Substitutions in an antibody Fv against a 4Fe-4S Mo/W bis-MGD-type domain-containing protein

Our target was a 4Fe-4S Mo/W bis-MGD-type domain-containing protein from Bacillota, or possibly one domain of it: MTRDIICTACPMGCPVTVELGENNAVLSVRGNQCKRGEKYAVAECTNPMRSLTSTVKVKGGVNPLVPVRSAKPVPKHLMLECMKIINAAEVAAPAAIGTVVVENILGTGVDIITTGSCPAKE

The starting binder was an antibody Fv of 237 residues: VH: QVHLVQSGSELKKPGASVKVSCKASGYESTPGLVKWVRQAPGQGLEWMGWIAKSDGFPAYAQGFTGRFVFSLDTSVDTAFLEISSLKTEDTGIYYCATNVQRPRKSSGGIIISEDVWGRGTLVTVSS VL: QSVLTQPPSASGTPGQSVNISCSGSSSNIGIENVYWYQQLPGTAPKLLIYRNSSRPSGVPDRFSGSKSDTSASLAISGLRSEDEADYYCATLDQSLFAWLFGGGTKLTVL

Here is the predicted structure of the unmutated complex.
Amino acid sequence: MTRDIICTACPMGCPVTVELGENNAVLSVRGNQCKRGEKYAVAECTNPMRSLTSTVKVKGGVNPLVPVRSAKPVPKHLMLECMKIINAAEVAAPAAIGTVVVENILGTGVDIITTGSCPAKE
Amino acid sequence: QVHLVQSGSELKKPGASVKVSCKASGYESTPGLVKWVRQAPGQGLEWMGWIAKSDGFPAYAQGFTGRFVFSLDTSVDTAFLEISSLKTEDTGIYYCATNVQRPRKSSGGIIISEDVWGRGTLVTVSS
Amino acid sequence: QSVLTQPPSASGTPGQSVNISCSGSSSNIGIENVYWYQQLPGTAPKLLIYRNSSRPSGVPDRFSGSKSDTSASLAISGLRSEDEADYYCATLDQSLFAWLFGGGTKLTVL
């Protein structure tokens, strides 16, 4: 089975073809211009990474929710598990931008942080 | 409290297969992911990869594609590692691990990750 | 250079302090959080330090972690005989898109 990937590791955007075997074994990589493009394409086929954005509940704030993001990309295939954790999370008002809500989500090394603020209610 | 209970030691000949189990028990019914780590005798820890509950997609570290297969049986809260075409260099202890997400009381409810490891399964491959 | 390098051994006497280094690169320690694991003889690894310097509940404050640039250090003060173990650093590598363990350091308490 082959997959065609556009490498985004540099501005050139090289098309890379990855041949996959059983259990996501990488059989060949071609079309890459450099070693970083090869590694990028392999990662995209075997453990794709994505930015996560969501909201988290605010306790005692003027708004019921505040936006959050992952500090770095997380594995795509963990997104649903991450969302379950974020949906159960809560931050106390007042909440500042950059407040950590979940540390080291699912042991990934990635924190979930606020991207907006929420003042406390009177 | 989540515990990971691994299957017992295995003694195998080269060319055989082995299937190691890792059962989650405690208040949490199913871990969201299971990680696998190998340790050859007298050697350091090697990251093998992980498998997620939500879509059953295994992610293998470089060097662990092909002969190594992660799987889940969510009906019994058990993860499996299967190694086919065993080689003597596959001898080692195979750990499963997961992370449990819990609020930290002292920090106003920030969710932290608790590290949980099985005790390991010794696989010996000997001619 | 993406491999995390630790000295293979370290030693100290009870009551002393010891540092265990972990050298990485700009694609791992330079931009990612560092974790430390303790492995007592015959047991599974245990998380000792996470997010460079934080301790899980139950880990004494005589264990501390730090990082600077592309290197990390685990400091153990007031050494005790039960600290005799293998210690591993770990981090994500953005160039390899992979989680890495250091080679491990065997600590002997004399």

Binder residues carry the prefix VH or VL, and residues without one belong to the target. Numbering runs sequentially along each chain and follows no antibody scheme. Every structure was computed, and every effect came from comparing predicted interfaces, so nothing here was measured.

Let us begin with the site. CDR-H2 lay against the target helix carrying H77, L78, L80 and E81. CDR-H3 ran along the loop from V101 to G107, with VH I111 pairing backbone to backbone with V101 and E103. Beside it, VL R51 formed salt bridges with E103 and D111, while CDR-L3 reached another helix at Y40 and A43. At each step, a script made substitutions in the best design so far, which I will call the parent.

Step 1 combined VH F57→Y, VH G109→K and VL R51→L. Predicted affinity was far lower, and the parent stayed. VH F57 had rested against T46 and H77, VH G109 had grazed E90, and VL R51 had bridged two acidic side chains. The variant could not be placed reliably, so we have no new contacts to inspect. Leucine cannot form salt bridges, which is a plausible cause, but the three substitutions were not separated.

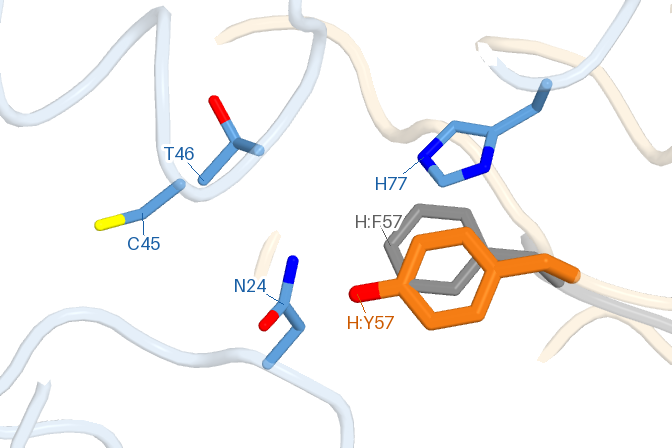
VH F57→Y near N24, T46 and H77, with the old side chain in gray, the new one in orange and target residues in blue. Dashes in these pictures mark polar contacts in a single prediction; the text goes by what most predictions agree on, which may be fewer bonds.

Step 2 was VH Q101→H, in CDR-H3. It outperformed the parent in silico and was carried forward. Like glutamine, histidine lay against I85 and L106 and hydrogen-bonded to the L106 backbone. It gave up contact with I105, and nearby contacts also disappeared, including the bond from VH K35 to the G107 backbone. A less flexible side chain may make the L106 bond more cheaply, but the contacts alone do not explain the gain.

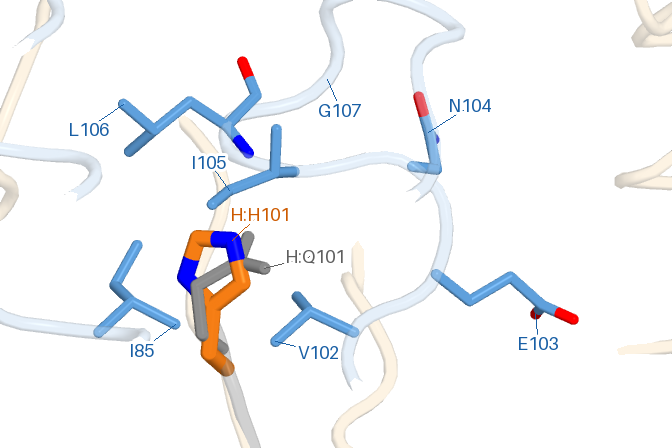
VH Q101→H with target I85, I105 and L106.

Step 3, VH S106→T, left predicted affinity about the same and was not kept. Neither side chain made lasting contact with the target from this part of CDR-H3, so the extra methyl group presumably had nothing to engage.

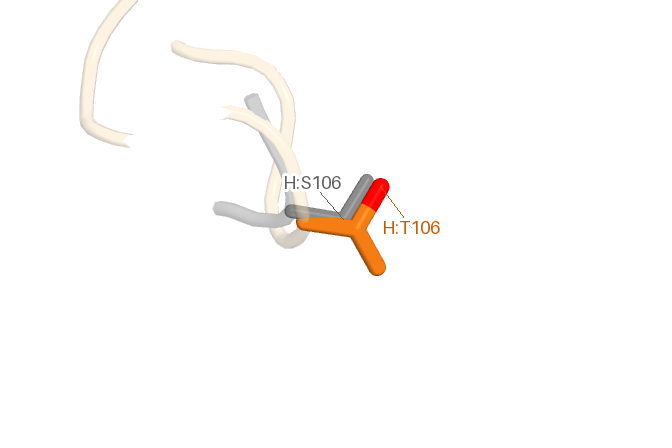
VH S106→T, with no target residue close enough to draw.

In step 4, VL S95→I performed much like the parent in silico and was set aside. Serine at this CDR-L3 position only brushed K39, and the larger, hydrophobic isoleucine did no more.

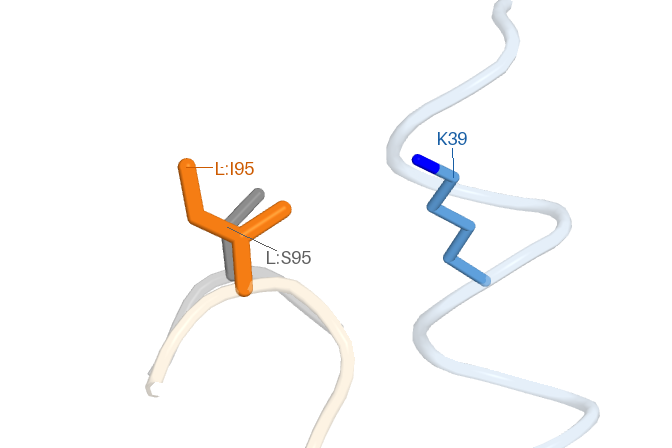
VL S95→I beside target K39.

Step 5 brought together VH S54→L, VH F57→Y and VL L92→D. The variant underperformed in silico by a wide margin and was dropped. VH L54 still lay against L80 and E81 but lost the hydrogen bonds serine had made to E81. VH Y57 kept the H77 contact and added bonds to N24 and the T46 backbone. VL position 92 had no stable target contact in either form, although a charge there might disturb CDR-L3. Any of these could have contributed.

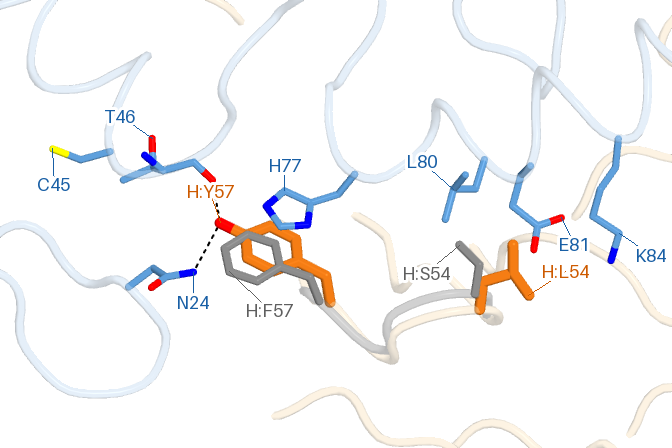
VH F57→Y and VH S54→L with target N24, T46, H77, L80 and E81.

Step 6 was VH I111→R, and predicted affinity was lower, so isoleucine remained. Arginine preserved the backbone pairing and the contacts with A89 and V102, and even added a bond to the A88 backbone. Elsewhere, VL Y35 lost its bond to N104. One reading is that placing a charge on this largely nonpolar patch cost more than the new bond returned.

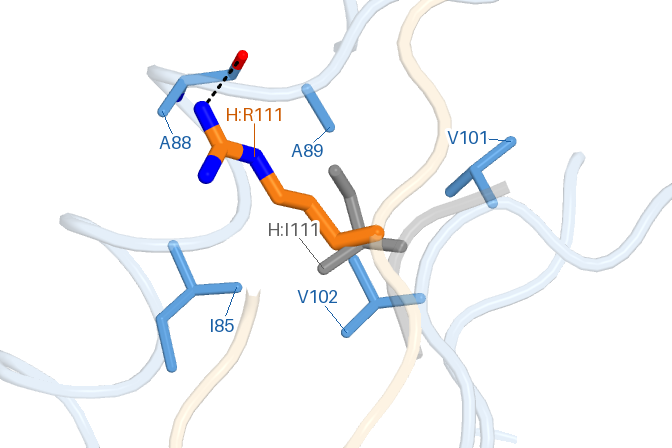
VH I111→R among target I85, A88, A89 and V102.

Step 7 combined VH A52→V, VH I112→T and VL S95→I. Predicted affinity hardly moved, and the parent was retained. Valine settled against H77 and L78, which alanine had only skimmed, and VH T112 made fuller contact with E103. VL I95 still just grazed K39. Meanwhile VH W50 lost H77 and VL F97 lost Y40, so gains and losses may have cancelled.

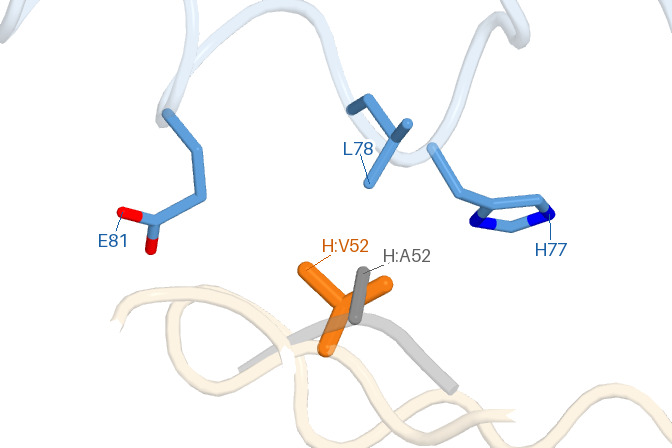
VH A52→V with target H77, L78 and E81.

With VH L33→V, VH S54→H and VL R51→F in step 8, predicted affinity was much lower, and none was kept. The Fv adopted a different pose. VH position 33 moved from L78 and L106 to P11, VH position 54 left L80 and E81 for the edge of T8, and VL F51 lay against M12, C14 and Q33. Losing the arginine's salt bridges may have released the original pose, though the other substitutions could share the blame.

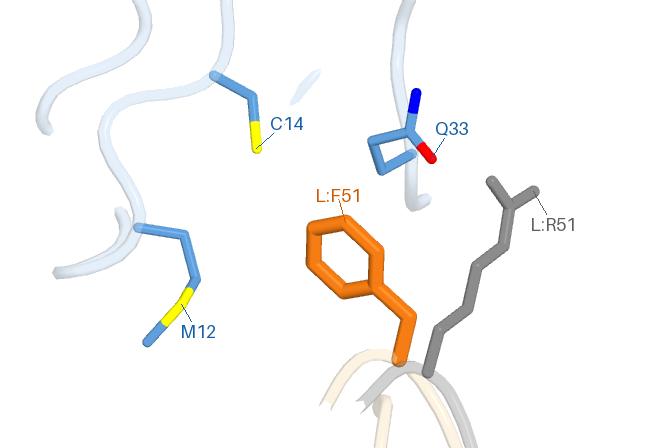
VL R51→F near target M12, C14 and Q33, with the old binder laid onto the new pose.

Step 9 introduced VH G32→D, VH F57→Y and VL S95→T. The variant was roughly level with the parent in silico and did not replace it. Where glycine had scarcely reached E81, VH D32 contacted it and formed a salt bridge with K84. VH Y57 again bonded to N24 and the T46 backbone, and VL T95 stayed at the fringe of K39. However, VH K53 now sat near the like-charged K84, perhaps offsetting the gains. Exposed polar bonds also compete with water and often add little.

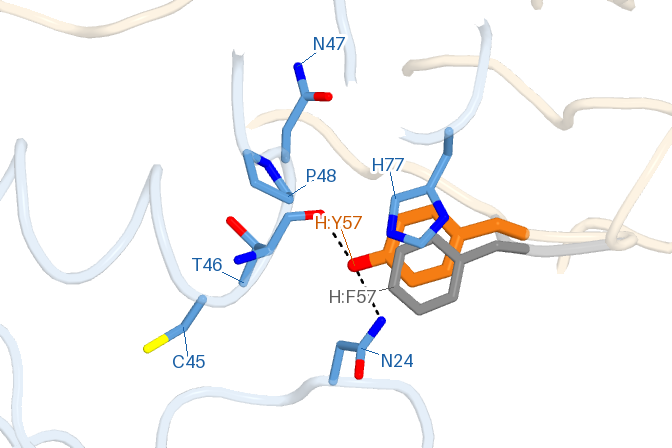
VH F57→Y with target N24, T46, N47 and H77.

Step 10 made VH W50→H, VL Y50→H and VL R51→W. It underperformed heavily in silico and was discarded. In the parent, VH W50 covered P75, H77 and L78, VL Y50 lightly touched E103, and VL R51 paired with E103 and D111. No trustworthy pose emerged for the variant. Shrinking a broad aromatic contact while removing the salt bridges was probably too much to absorb.

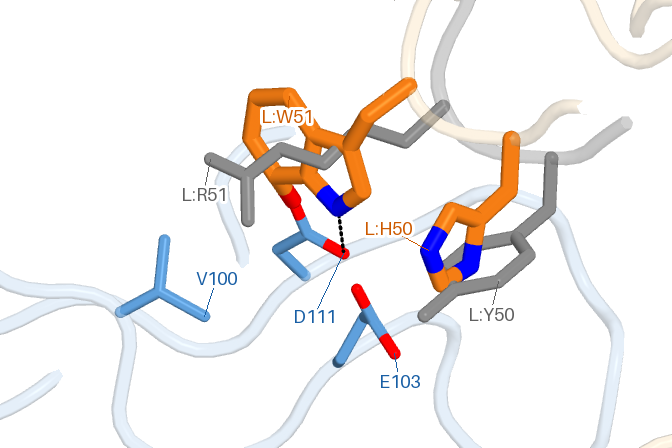
VL R51→W and VL Y50→H with target V100, E103 and D111.

Step 11 comprised VH D55→E, VH I111→L and VH I112→M. Predicted affinity came out lower, leaving the parent in place. Locally, little seemed amiss: VH E55 kept the bond to H77, VH L111 kept the backbone pairing and reached I85, and VH M112 leaned more fully on E103. The cost may have lain with other residues, notably VH R104, which lost its salt bridge to E103. We cannot assign it to one substitution.

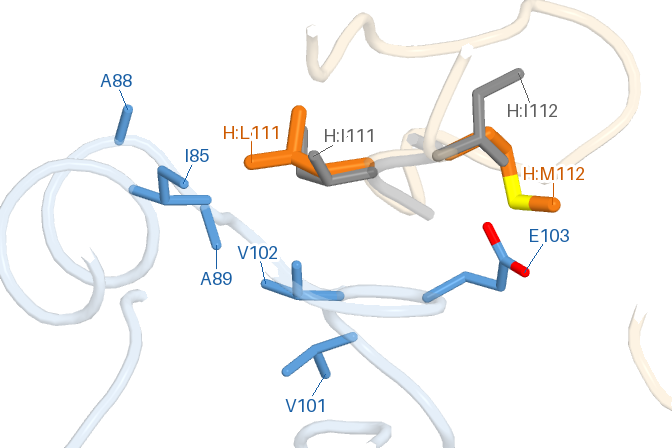
VH I111→L and VH I112→M with target I85, A89, V102 and E103.

Step 12, VH N99→L, gave far lower predicted affinity and was rejected. The asparagine had sat against L106 at the base of CDR-H3, and with leucine there was no dependable pose. Leucine might seem a natural partner for L106, but the polar amide may have been supporting the shape of CDR-H3. The contacts cannot settle that.

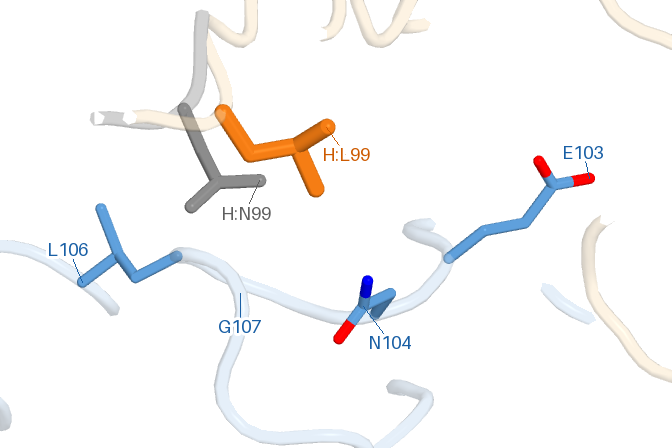
VH N99→L near target N104, L106 and G107.

In step 13, VH S54→H on its own left predicted affinity essentially unchanged, and serine stayed. Histidine retained the contacts with L80 and E81 and the backbone hydrogen bond to E81, losing the side-chain bond. The serine hydroxyl therefore looked dispensable, and this substitution alone was unlikely to explain step 8.

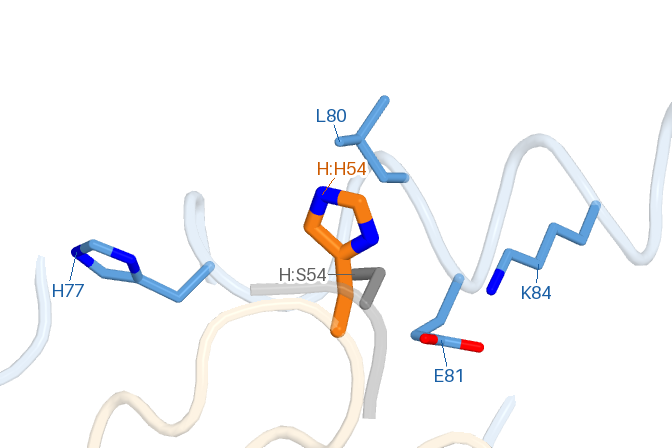
VH S54→H with target H77, L80, E81 and K84.

Step 14 combined VH A52→V, VH G108→N and VL N28→D. It far outperformed the parent in silico, and all three were carried forward. Valine again filled in against H77 and L78. VH N108 just reached A92, where glycine had made no stable contact, and VL position 28 remained off the target. Farther away, framework residues VH Q62 and VH T65 gained hydrogen bonds to V26 and N23, respectively. Because valine had brought no net gain in step 7, the combination may have subtly reseated the Fv. Notice that the bond from VL Y35 to N104 vanished here too, making its loss a weak explanation for step 6.

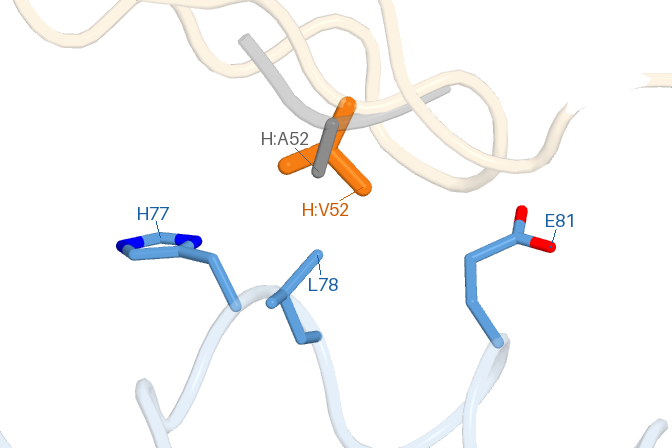
VH A52→V beside target H77, L78 and E81.

Step 15 applied VL S95→I to this parent. Predicted affinity was higher, and the variant became the new parent. Serine had been lightly touching K39, A43 and M49; isoleucine made solid contact with K39 and M49, and VL F97 gained V74, although VL S27 lost a backbone bond to K39. Recall that this substitution was neutral in step 4. The likely difference is that M49 now lay within reach, giving a hydrophobic side chain something to cover.

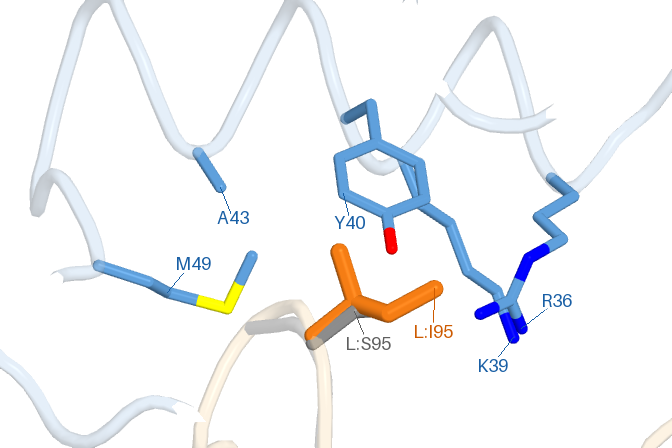
VL S95→I with target K39, Y40, A43 and M49.

Step 16, VH H101→F, roughly matched the parent in silico, so histidine was retained. Phenylalanine kept I85 and L106 and added I105, but could not bond to the L106 backbone, and VH S113 lost its bond to the N104 backbone. Extra nonpolar contact seemed to balance the lost hydrogen bonds.

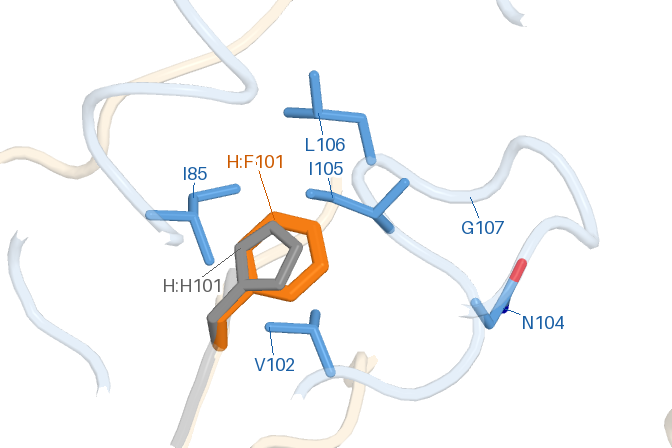
VH H101→F with target I85, N104, I105 and L106.

Step 17 was VL F97→W. Predicted affinity was about the same, and the parent stood. Both rings lay against M49, V74, P75 and T108, so the larger one found no new partner. Nearby, VL Q94 gained a bond to K72 while VL L96 lost contact with A43.

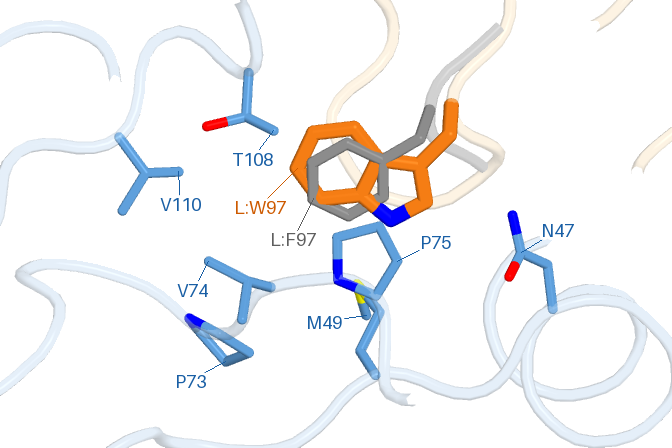
VL F97→W with target M49, V74, P75 and T108.

The best design was therefore the one from step 15, with far higher predicted affinity than the start. It carried VH A52→V, VH Q101→H, VH G108→N, VL N28→D and VL S95→I: VH: QVHLVQSGSELKKPGASVKVSCKASGYESTPGLVKWVRQAPGQGLEWMGWIVKSDGFPAYAQGFTGRFVFSLDTSVDTAFLEISSLKTEDTGIYYCATNVHRPRKSSNGIIISEDVWGRGTLVTVSS VL: QSVLTQPPSASGTPGQSVNISCSGSSSDIGIENVYWYQQLPGTAPKLLIYRNSSRPSGVPDRFSGSKSDTSASLAISGLRSEDEADYYCATLDQILFAWLFGGGTKLTVL

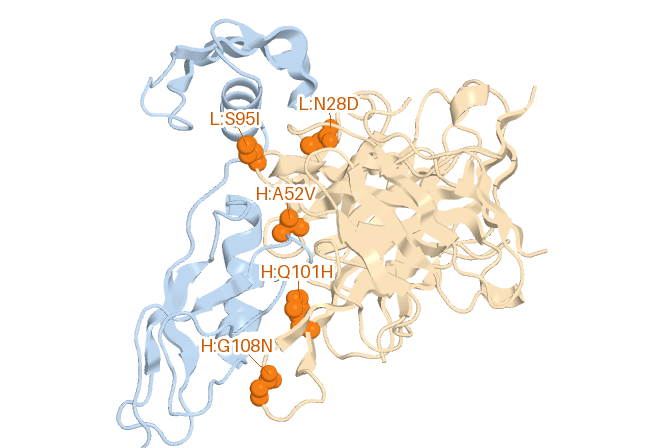
The whole final complex, with the target in pale blue, the binder in pale orange and side chains that differ from the start as orange spheres.

So what did this target want from a binder? Around P75, H77 and L78, the predictions favored aromatic and aliphatic cover from VH W50, VH V52 and VH F57, although the valine improved the design only in company. Along the loop from V101 to G107, they favored backbone pairing through a nonpolar VH I111, asparagine at VH 99, and a ring at VH 101, either histidine or phenylalanine. The acidic E103 and D111 were met by VH R104 and VL R51. Once CDR-L3 sat near M49, the predictions favored isoleucine at VL 95, with either phenylalanine or tryptophan at VL 97.

They argued directly against leucine at VH 99 and arginine at VH 111. Every variant lacking VL R51 also had far lower predicted affinity, though each carried other substitutions. Added polar bonds from VH 32 and VH 57 brought no net benefit. Above all, the predictions favored preserving the charge pairs and the CDR-H3 backbone pairing, and adding hydrophobic bulk only where a nonpolar partner lay within reach.